An exposed strand edge beside a patch of hydrophobic side chains poses a double chemical problem: a binder has to give the backbone its hydrogen-bond partners while covering the nonpolar surface next to it, without stranding nearby charges away from water. The site considered here, on a DUF4258 domain-containing protein from a Deltaproteobacteria bacterium, is of this kind. The binder is a nanobody of 120 residues, numbered sequentially rather than by an antibody scheme.

Target sequence: MGAGQLVEINKRLEPDEATKVISDIVRHGGEIVLSRHCRNRMNERNLSMHDLLAVLLNGVVEGSPEYSKEHEQYRYKVTGQTIDSGKATAVTVILNHRSILIVTVY

Starting nanobody: QVQLQESGGGLVQPGGSLRLSCTASESSFIKYPMGWYRQISGKERELVARINAPDGRKDYSDSVKGRFTITRDNTKNTVYLQMNSLKRGDTAVYYCNAKAIFEVFRISIWGQGTQVTVSS

Modelled complex:
Amino acid sequence: MGAGQLVEINKRLEPDEATKVISDIVRHGGEIVLSRHCRNRMNERNLSMHDLLAVLLNGVVEGSPEYSKEHEQYRYKVTGQTIDSGKATAVTVILNHRSILIVTVY
Amino acid sequence: QVQLQESGGGLVQPGGSLRLSCTASESSFIKYPMGWYRQISGKERELVARINAPDGRKDYSDSVKGRFTITRDNTKNTVYLQMNSLKRGDTAVYYCNAKAIFEVFRISIWGQGTQVTVSS
Repeated sequence: MGAGQLVEINKRLEPDEATKVISDIVRHGGEIVLSRHCRNRMNERNLSMHDLLAVLLNGVVEGSPEYSKEHEQYRYKVTGQTIDSGKATAVTVILNHRSILIVTVY
Repeated sequence: QVQLQESGGGLVQPGGSLRLSCTASESSFIKYPMGWYRQISGKERELVARINAPDGRKDYSDSVKGRFTITRDNTKNTVYLQMNSLKRGDTAVYYCNAKAIFEVFRISIWGQGTQVTVSS
């Protein structure tokens, strides 16, 4: 496996680039790490795994990404429709080219 | 939504033993690989022991082979790590992990960690 020309994940990505990176990771068998806070928030908001996946696969990154010192990465707000046509946002960190962390949902 | 809860950490003298427990909130975890990782201060999180699914094959890091034993009780949705002959180098936060499959998607779930301190 060659390194190829990979998007540098530690840099701030433009919204459309981040949208594609995140959905590609999910679509192609990447690891989705759910934080404890994310799981608690999903329960509080009655959001299913199907809702979360719909947002990650079909949503778009909106707003300005914020740098997270805790994760040493930018956080991207992925907003999309839930299964029942509601709206949700998943705050997402790209950990590496094959893994994302969902920090919280709202 | 699945949660993992660790327990059993604490302070122990060198040569002592501890048993860590990790309980999953849902019974469907019998079909998922589960394991223990640890983070020694200043180092990256590393695998300690894993029990694979569905075959039950166990993997151990070289540093713990012969001293630690991972087991699973499917009736209690719980994975255990029996830690014997503890050394000061085993001091770390120990995390439970499950690598679940939801439909075709790979979901990784971590517990909050439990501190193990080996000191006299």

All structures and binding effects here are predictions, not measurements, and may be mistaken.

In the starting model, the binder's CDR3 loop runs along the target strand, with R106 and S108 pairing backbone to backbone with target I32 and L34. Binder F102, F105, I107 and I109 rest against the adjoining surface, binder K99 forms a salt bridge with target E31, and framework residues gather around target R39. Each design is compared with the parent sequence, meaning the best one so far, and mutations always refer to the binder.

Introducing F102→L/F105→I/R106→G/I107→Y into the binder greatly decreases its predicted affinity for the target. In the parent sequence, F102 covers target M49, H50 and L53, F105 covers target V26, L53 and L57, and I107 lies on target I32, L34 and M49. The variant cannot be placed reliably. Losing two rings, loosening the strand with glycine and crowding position 107 could each contribute.

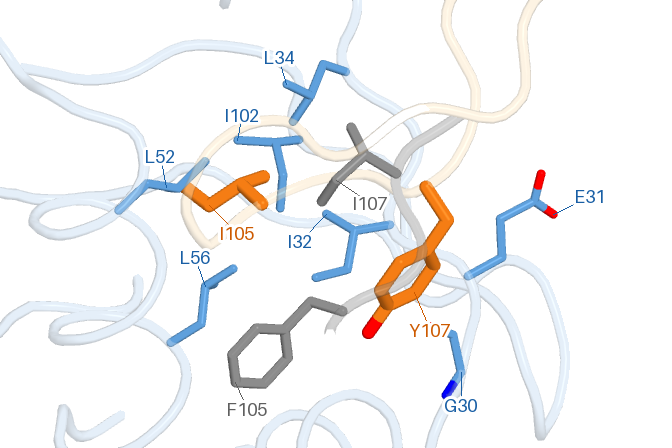
I107→Y and F105→I are laid onto the parent pose near target E31, I32 and L34, with old side chains gray, new ones orange and target residues blue. Here and below, any dashes link polar atoms that lie close in one sampled model; the description keeps to bonds found in a majority of the models.

With F102→L/F105→W/R106→H/S108→R, this binder is predicted to grip the target far worse. Before the change, R106 hydrogen-bonds to the backbone of target G29, and the small S108 fits against target E31 and V33. Arginine at 108 might look like a partner for that glutamate, but it may be too bulky. No dependable complex emerges to test the idea.

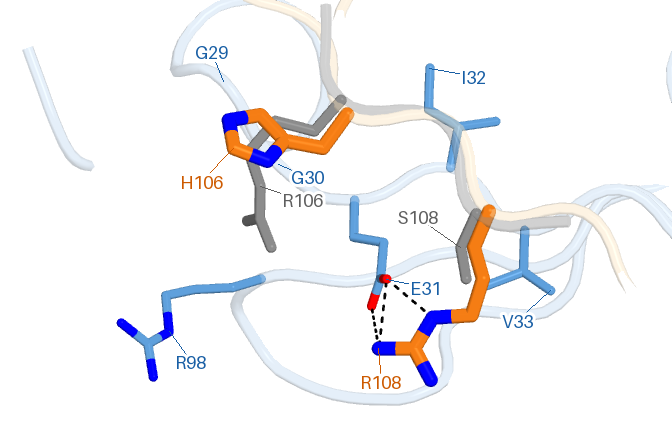
S108→R and R106→H are shown with target G29, E31, I32, V33 and R98.

The P33→L/F105→Y variant's computed affinity, compared with that of the parent sequence, is about the same, so it is not carried forward. Tyrosine covers target V26, L53 and L57 just as phenylalanine does, suggesting that the patch has room for a hydroxyl. Binder position 33, in CDR1, makes no lasting contact either way. Elsewhere, binder W110 loses its backbone hydrogen bond to target R39.

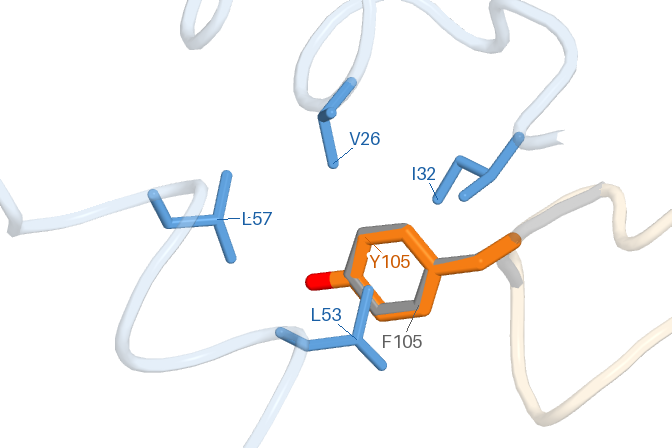
F105→Y is shown with target V26, I32, L53 and L57.

Introducing F102→A/E103→L sharply lowers the binder's expected affinity, and leaves its position on the target uncertain. Alanine removes the ring that lies across target M49, H50 and L53, while leucine cannot make the hydrogen bond that E103 offers to H50. Both mutations disturb the same stretch of target helix, which probably makes that stretch an important anchor.

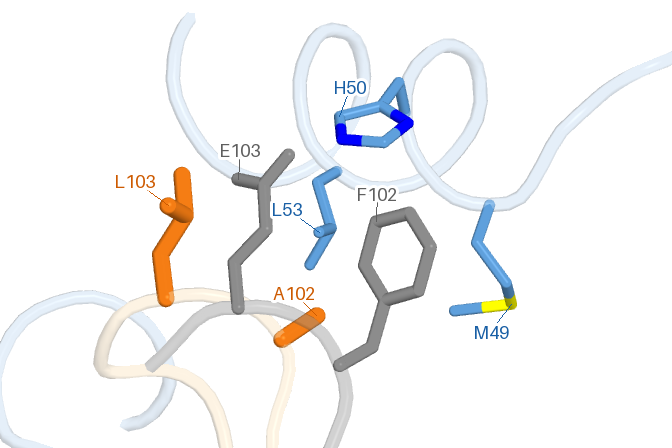
F102→A and E103→L appear beside target M49, H50 and L53.

With F102→Y/E103→D, the modelled binder grips the target worse. Tyrosine keeps the contacts with target M49, H50 and L53, but aspartate, one methylene shorter than glutamate, no longer holds H50. Lost reach is the visible explanation, although the new hydroxyl may also carry a cost. Conserving a charge does not guarantee conserving a contact.

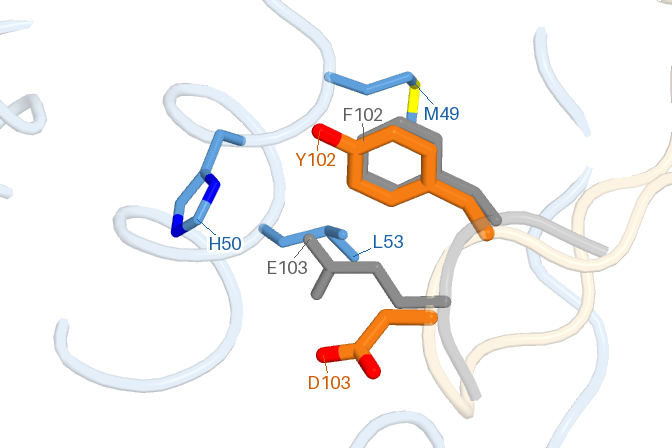
F102→Y and E103→D are drawn with target M49, H50 and L53.

The P33→L/V104→R variant's predicted affinity is higher than that of the parent sequence, and both mutations are carried forward. Neither position touches the target consistently, before or after, so the contacts do not explain the gain. P33→L also appears in the earlier neutral design, which hints at a role for the arginine without isolating it.

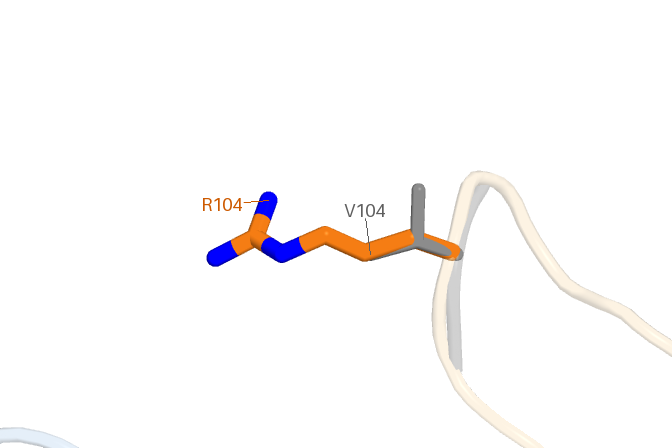
V104→R is shown, with no target residue near enough to draw.

Introducing K31→T/F105→Y increases the computed affinity, and this design becomes the parent sequence. Y105 again sits on target V26, L53 and L57, while binder position 31 stays out of the interface. Binder Q1 gains a hydrogen bond to the backbone of target L47, and binder S108 loses its bond to target E31. Since F105→Y brings no gain in its earlier pairing, the benefit may come from T31 or from the combination.

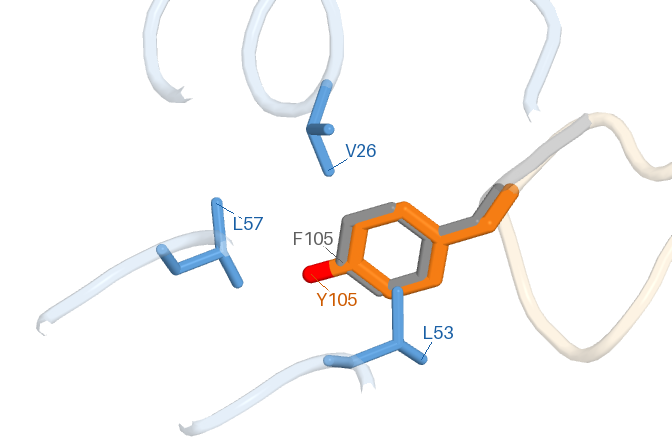
F105→Y appears against target V26, L53 and L57.

With F102→W/Y105→H/S108→G/I109→L, this binder is expected to hold the target far more weakly. All four positions touch the target in the parent sequence, including I109 on target L34 and R39, and the variant finds no convincing placement. A larger ring at 102, a more polar one at 105, a floppier strand and altered branching at 109 are all possible causes.

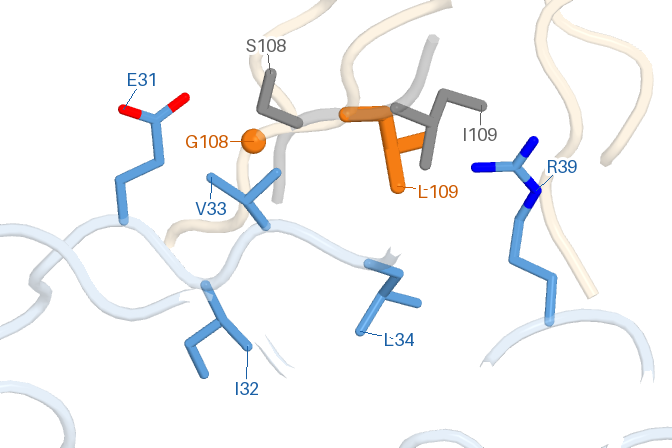
S108→G and I109→L are shown with target E31, I32, V33, L34 and R39.

The D55→S/K58→T/Y105→H/S108→A variant's modelled affinity is much lower than that of the parent sequence. Its own contacts cannot be read with confidence. Binder D55 and K58, in CDR2, have no regular target partners to lose, so suspicion falls on CDR3: histidine may cover the target's valine and leucines poorly, or alanine may disturb the fit against target E31 and V33.

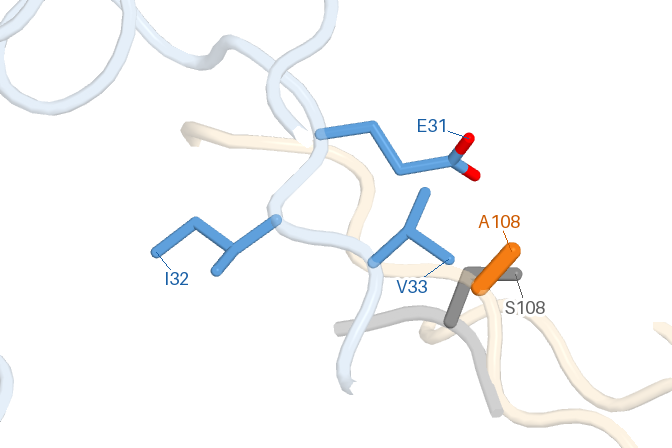
S108→A is overlaid on the parent pose beside target E31, I32 and V33.

Introducing F102→L/R106→F causes a large drop in predicted affinity, with no well-defined complex. Leucine is hydrophobic but lacks the broad face that F102 presents to target M49, H50 and L53. R106 pairs with target I32 through its backbone and lies near the like charge of target R98. Removing that repulsion might seem helpful, but any benefit is outweighed here.

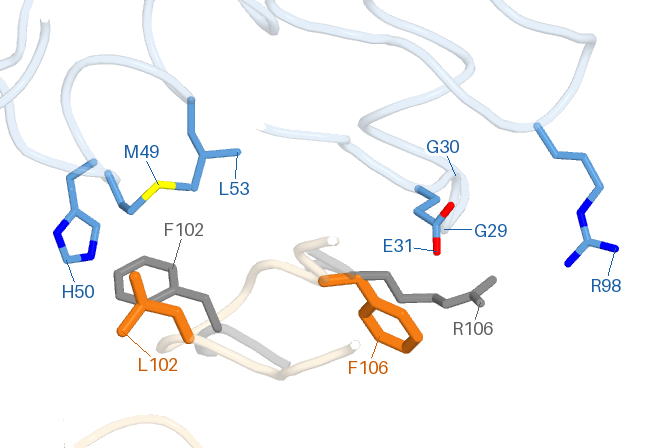
R106→F and F102→L are overlaid on the parent pose near target G29, E31, M49, H50, L53 and R98.

With F29→Y/Y105→R, the binder's computed grip is far worse. In the parent sequence, F29 of CDR1 leans on target M49, and Y105 covers target V26, L53 and L57. Arginine would bring a charge onto side chains that cannot compensate for it. That is a likely cause, though without a trustworthy pose the hydroxyl at 29 cannot be excluded.

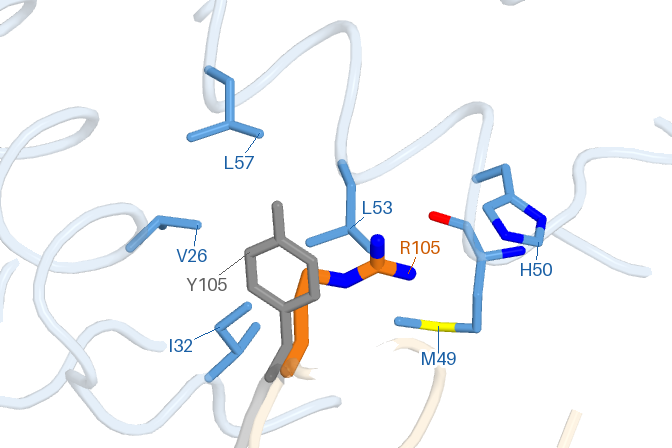
Y105→R is laid onto the parent pose among target V26, I32, M49, L53 and L57.

The Y105→W/S108→E variant's expected affinity falls far below that of the parent sequence, and its binding geometry is unresolved. Tryptophan is aromatic but may be too large for the space that tyrosine occupies. Glutamate replaces a serine lying against target E31, so it would add both bulk and a second negative charge there.

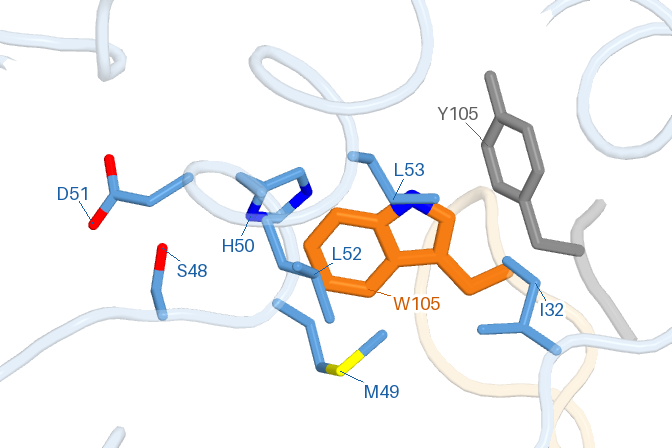
Y105→W is laid onto the parent pose near target I32, M49, H50 and L53.

Introducing I101→L/S108→A raises the predicted affinity, and both mutations join the parent sequence. A108 keeps the packing on target E31 and V33 and the backbone bonds to target I32 and L34. Serine's hydrogen bond to E31 is already gone, so alanine may spare the cost of burying an unpaired hydroxyl. Binder position 101 has no persistent contact but could act indirectly. The gain comes even though binder Q1 slips off target N43 and binder I109 off target L34. It also makes Y105→H the likelier culprit in the earlier design containing S108→A.

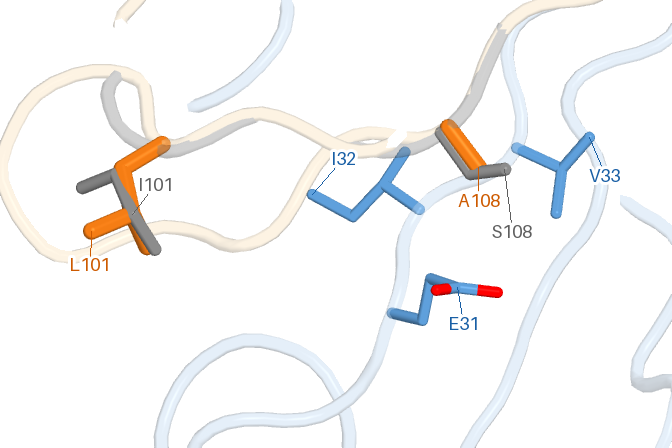
S108→A and I101→L are shown with target E31, I32 and V33.

With I30→T/D55→S, this binder is predicted to grip the target about the same, and the parent sequence stands. Neither position engages the target steadily in either design, which fits the neutral result.

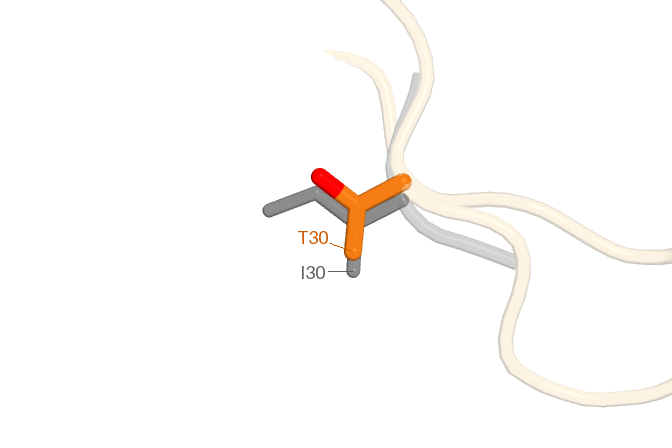
I30→T is shown, with no target residue within drawing distance.

The Y105→Q/R106→Y variant's computed affinity is far lower than that of the parent sequence. Glutamine would put a flexible, polar amide where a ring covers the hydrophobic patch. Tyrosine could in principle keep the backbone bond from 106 to target I32, but no reliable pose shows whether it does.

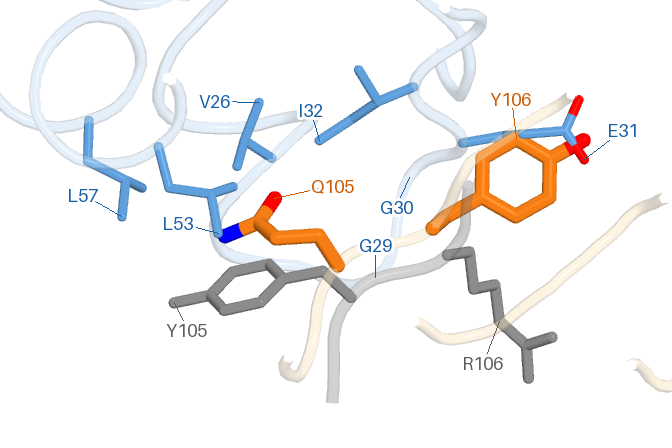
R106→Y and Y105→Q are overlaid on the parent pose with target V26, G29, I32, L53 and L57.

Introducing F102→V/R106→Y greatly reduces the modelled affinity and leaves the complex ill-defined. Valine is probably too short to span target M49, H50 and L53. Every design that replaces R106 fares badly, but each also changes a ring at 102 or 105, so the arginine's own importance remains open.

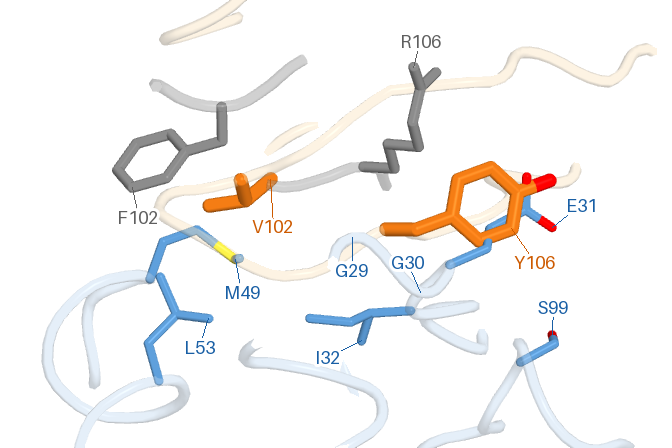
R106→Y and F102→V are overlaid on the parent pose with target G29, E31, I32, M49 and L53.

With Y105→G/I109→T, the expected grip on the target is far worse. Glycine leaves nothing to cover target V26, L53 and L57 and makes the loop more flexible, while threonine offers less nonpolar surface to target R39 than isoleucine does. These are inferences from the parent's contacts, as the variant settles into no credible arrangement.

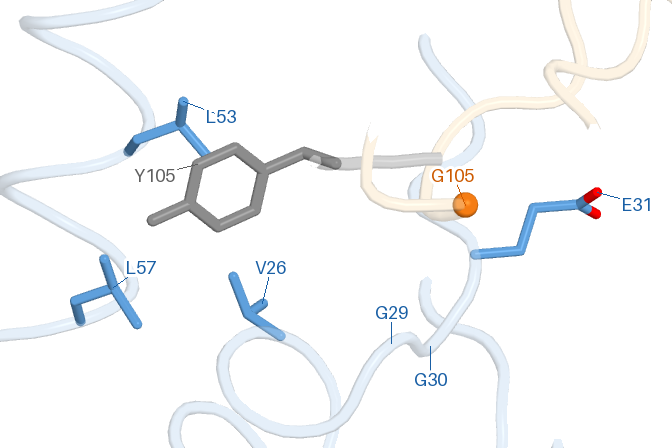
Y105→G is laid onto the parent pose near target V26, L53 and L57.

The S28→G/A53→M/R57→S/A100→L variant's predicted affinity, compared with that of the parent sequence, is higher, and all four mutations are kept. They are spread over the three CDRs, and none of the positions has a stable target contact before or after. Changes in loop shape or internal packing are conceivable, but the contacts offer no explanation.

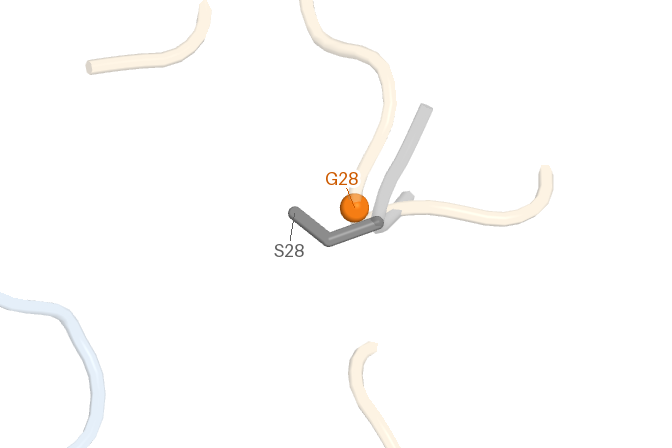
S28→G is shown, with no target residue close enough to include.

This design is the best overall, with predicted binding far better than at the start. It carries S28→G/K31→T/P33→L/A53→M/R57→S/A100→L/I101→L/V104→R/F105→Y/S108→A. In its confidently modelled interface, binder R104 now hydrogen-bonds to the backbone of target R27, and binder Q112 to target R36.

Final sequence: QVQLQESGGGLVQPGGSLRLSCTASESGFITYLMGWYRQISGKERELVARINMPDGSKDYSDSVKGRFTITRDNTKNTVYLQMNSLKRGDTAVYYCNAKLLFERYRIAIWGQGTQVTVSS

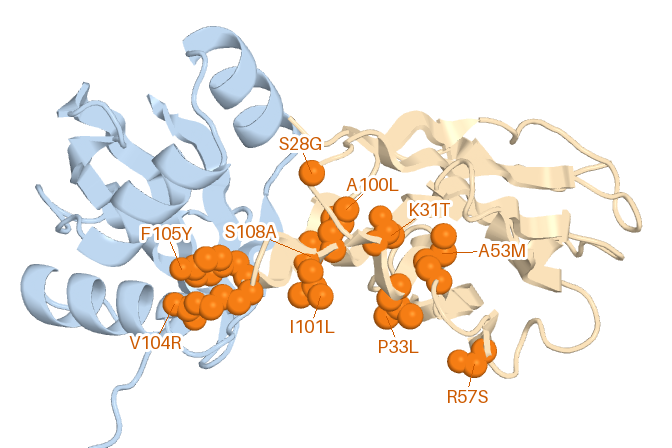
The whole final complex is shown with the target pale blue, the binder pale orange and side chains that differ from the start as orange spheres.

For this target, the predictions favor a CDR3 that pairs its backbone with target I32 and L34 through binder positions 106 and 108. A small side chain, alanine or serine, suits 108, and arginine is the only residue supported at 106. Beside the strand, they favor phenylalanine at binder 102 over target M49, H50 and L53, glutamate at binder 103 to reach H50, and tyrosine or phenylalanine at binder 105 over target V26, L53 and L57. The better designs also retain the binder's hydrophobic I107 and I109, its K99 opposite target E31, and its framework contacts around target R39, although none is tested alone.

The predictions disfavor designs that trade either ring for an aliphatic, strongly polar or larger side chain, shorten E103, or put glycine or a bulky charge at 108, bearing in mind that these mutations always arrive with others. They favor keeping changes to the contact residues conservative and exploring more freely in the loop positions around them.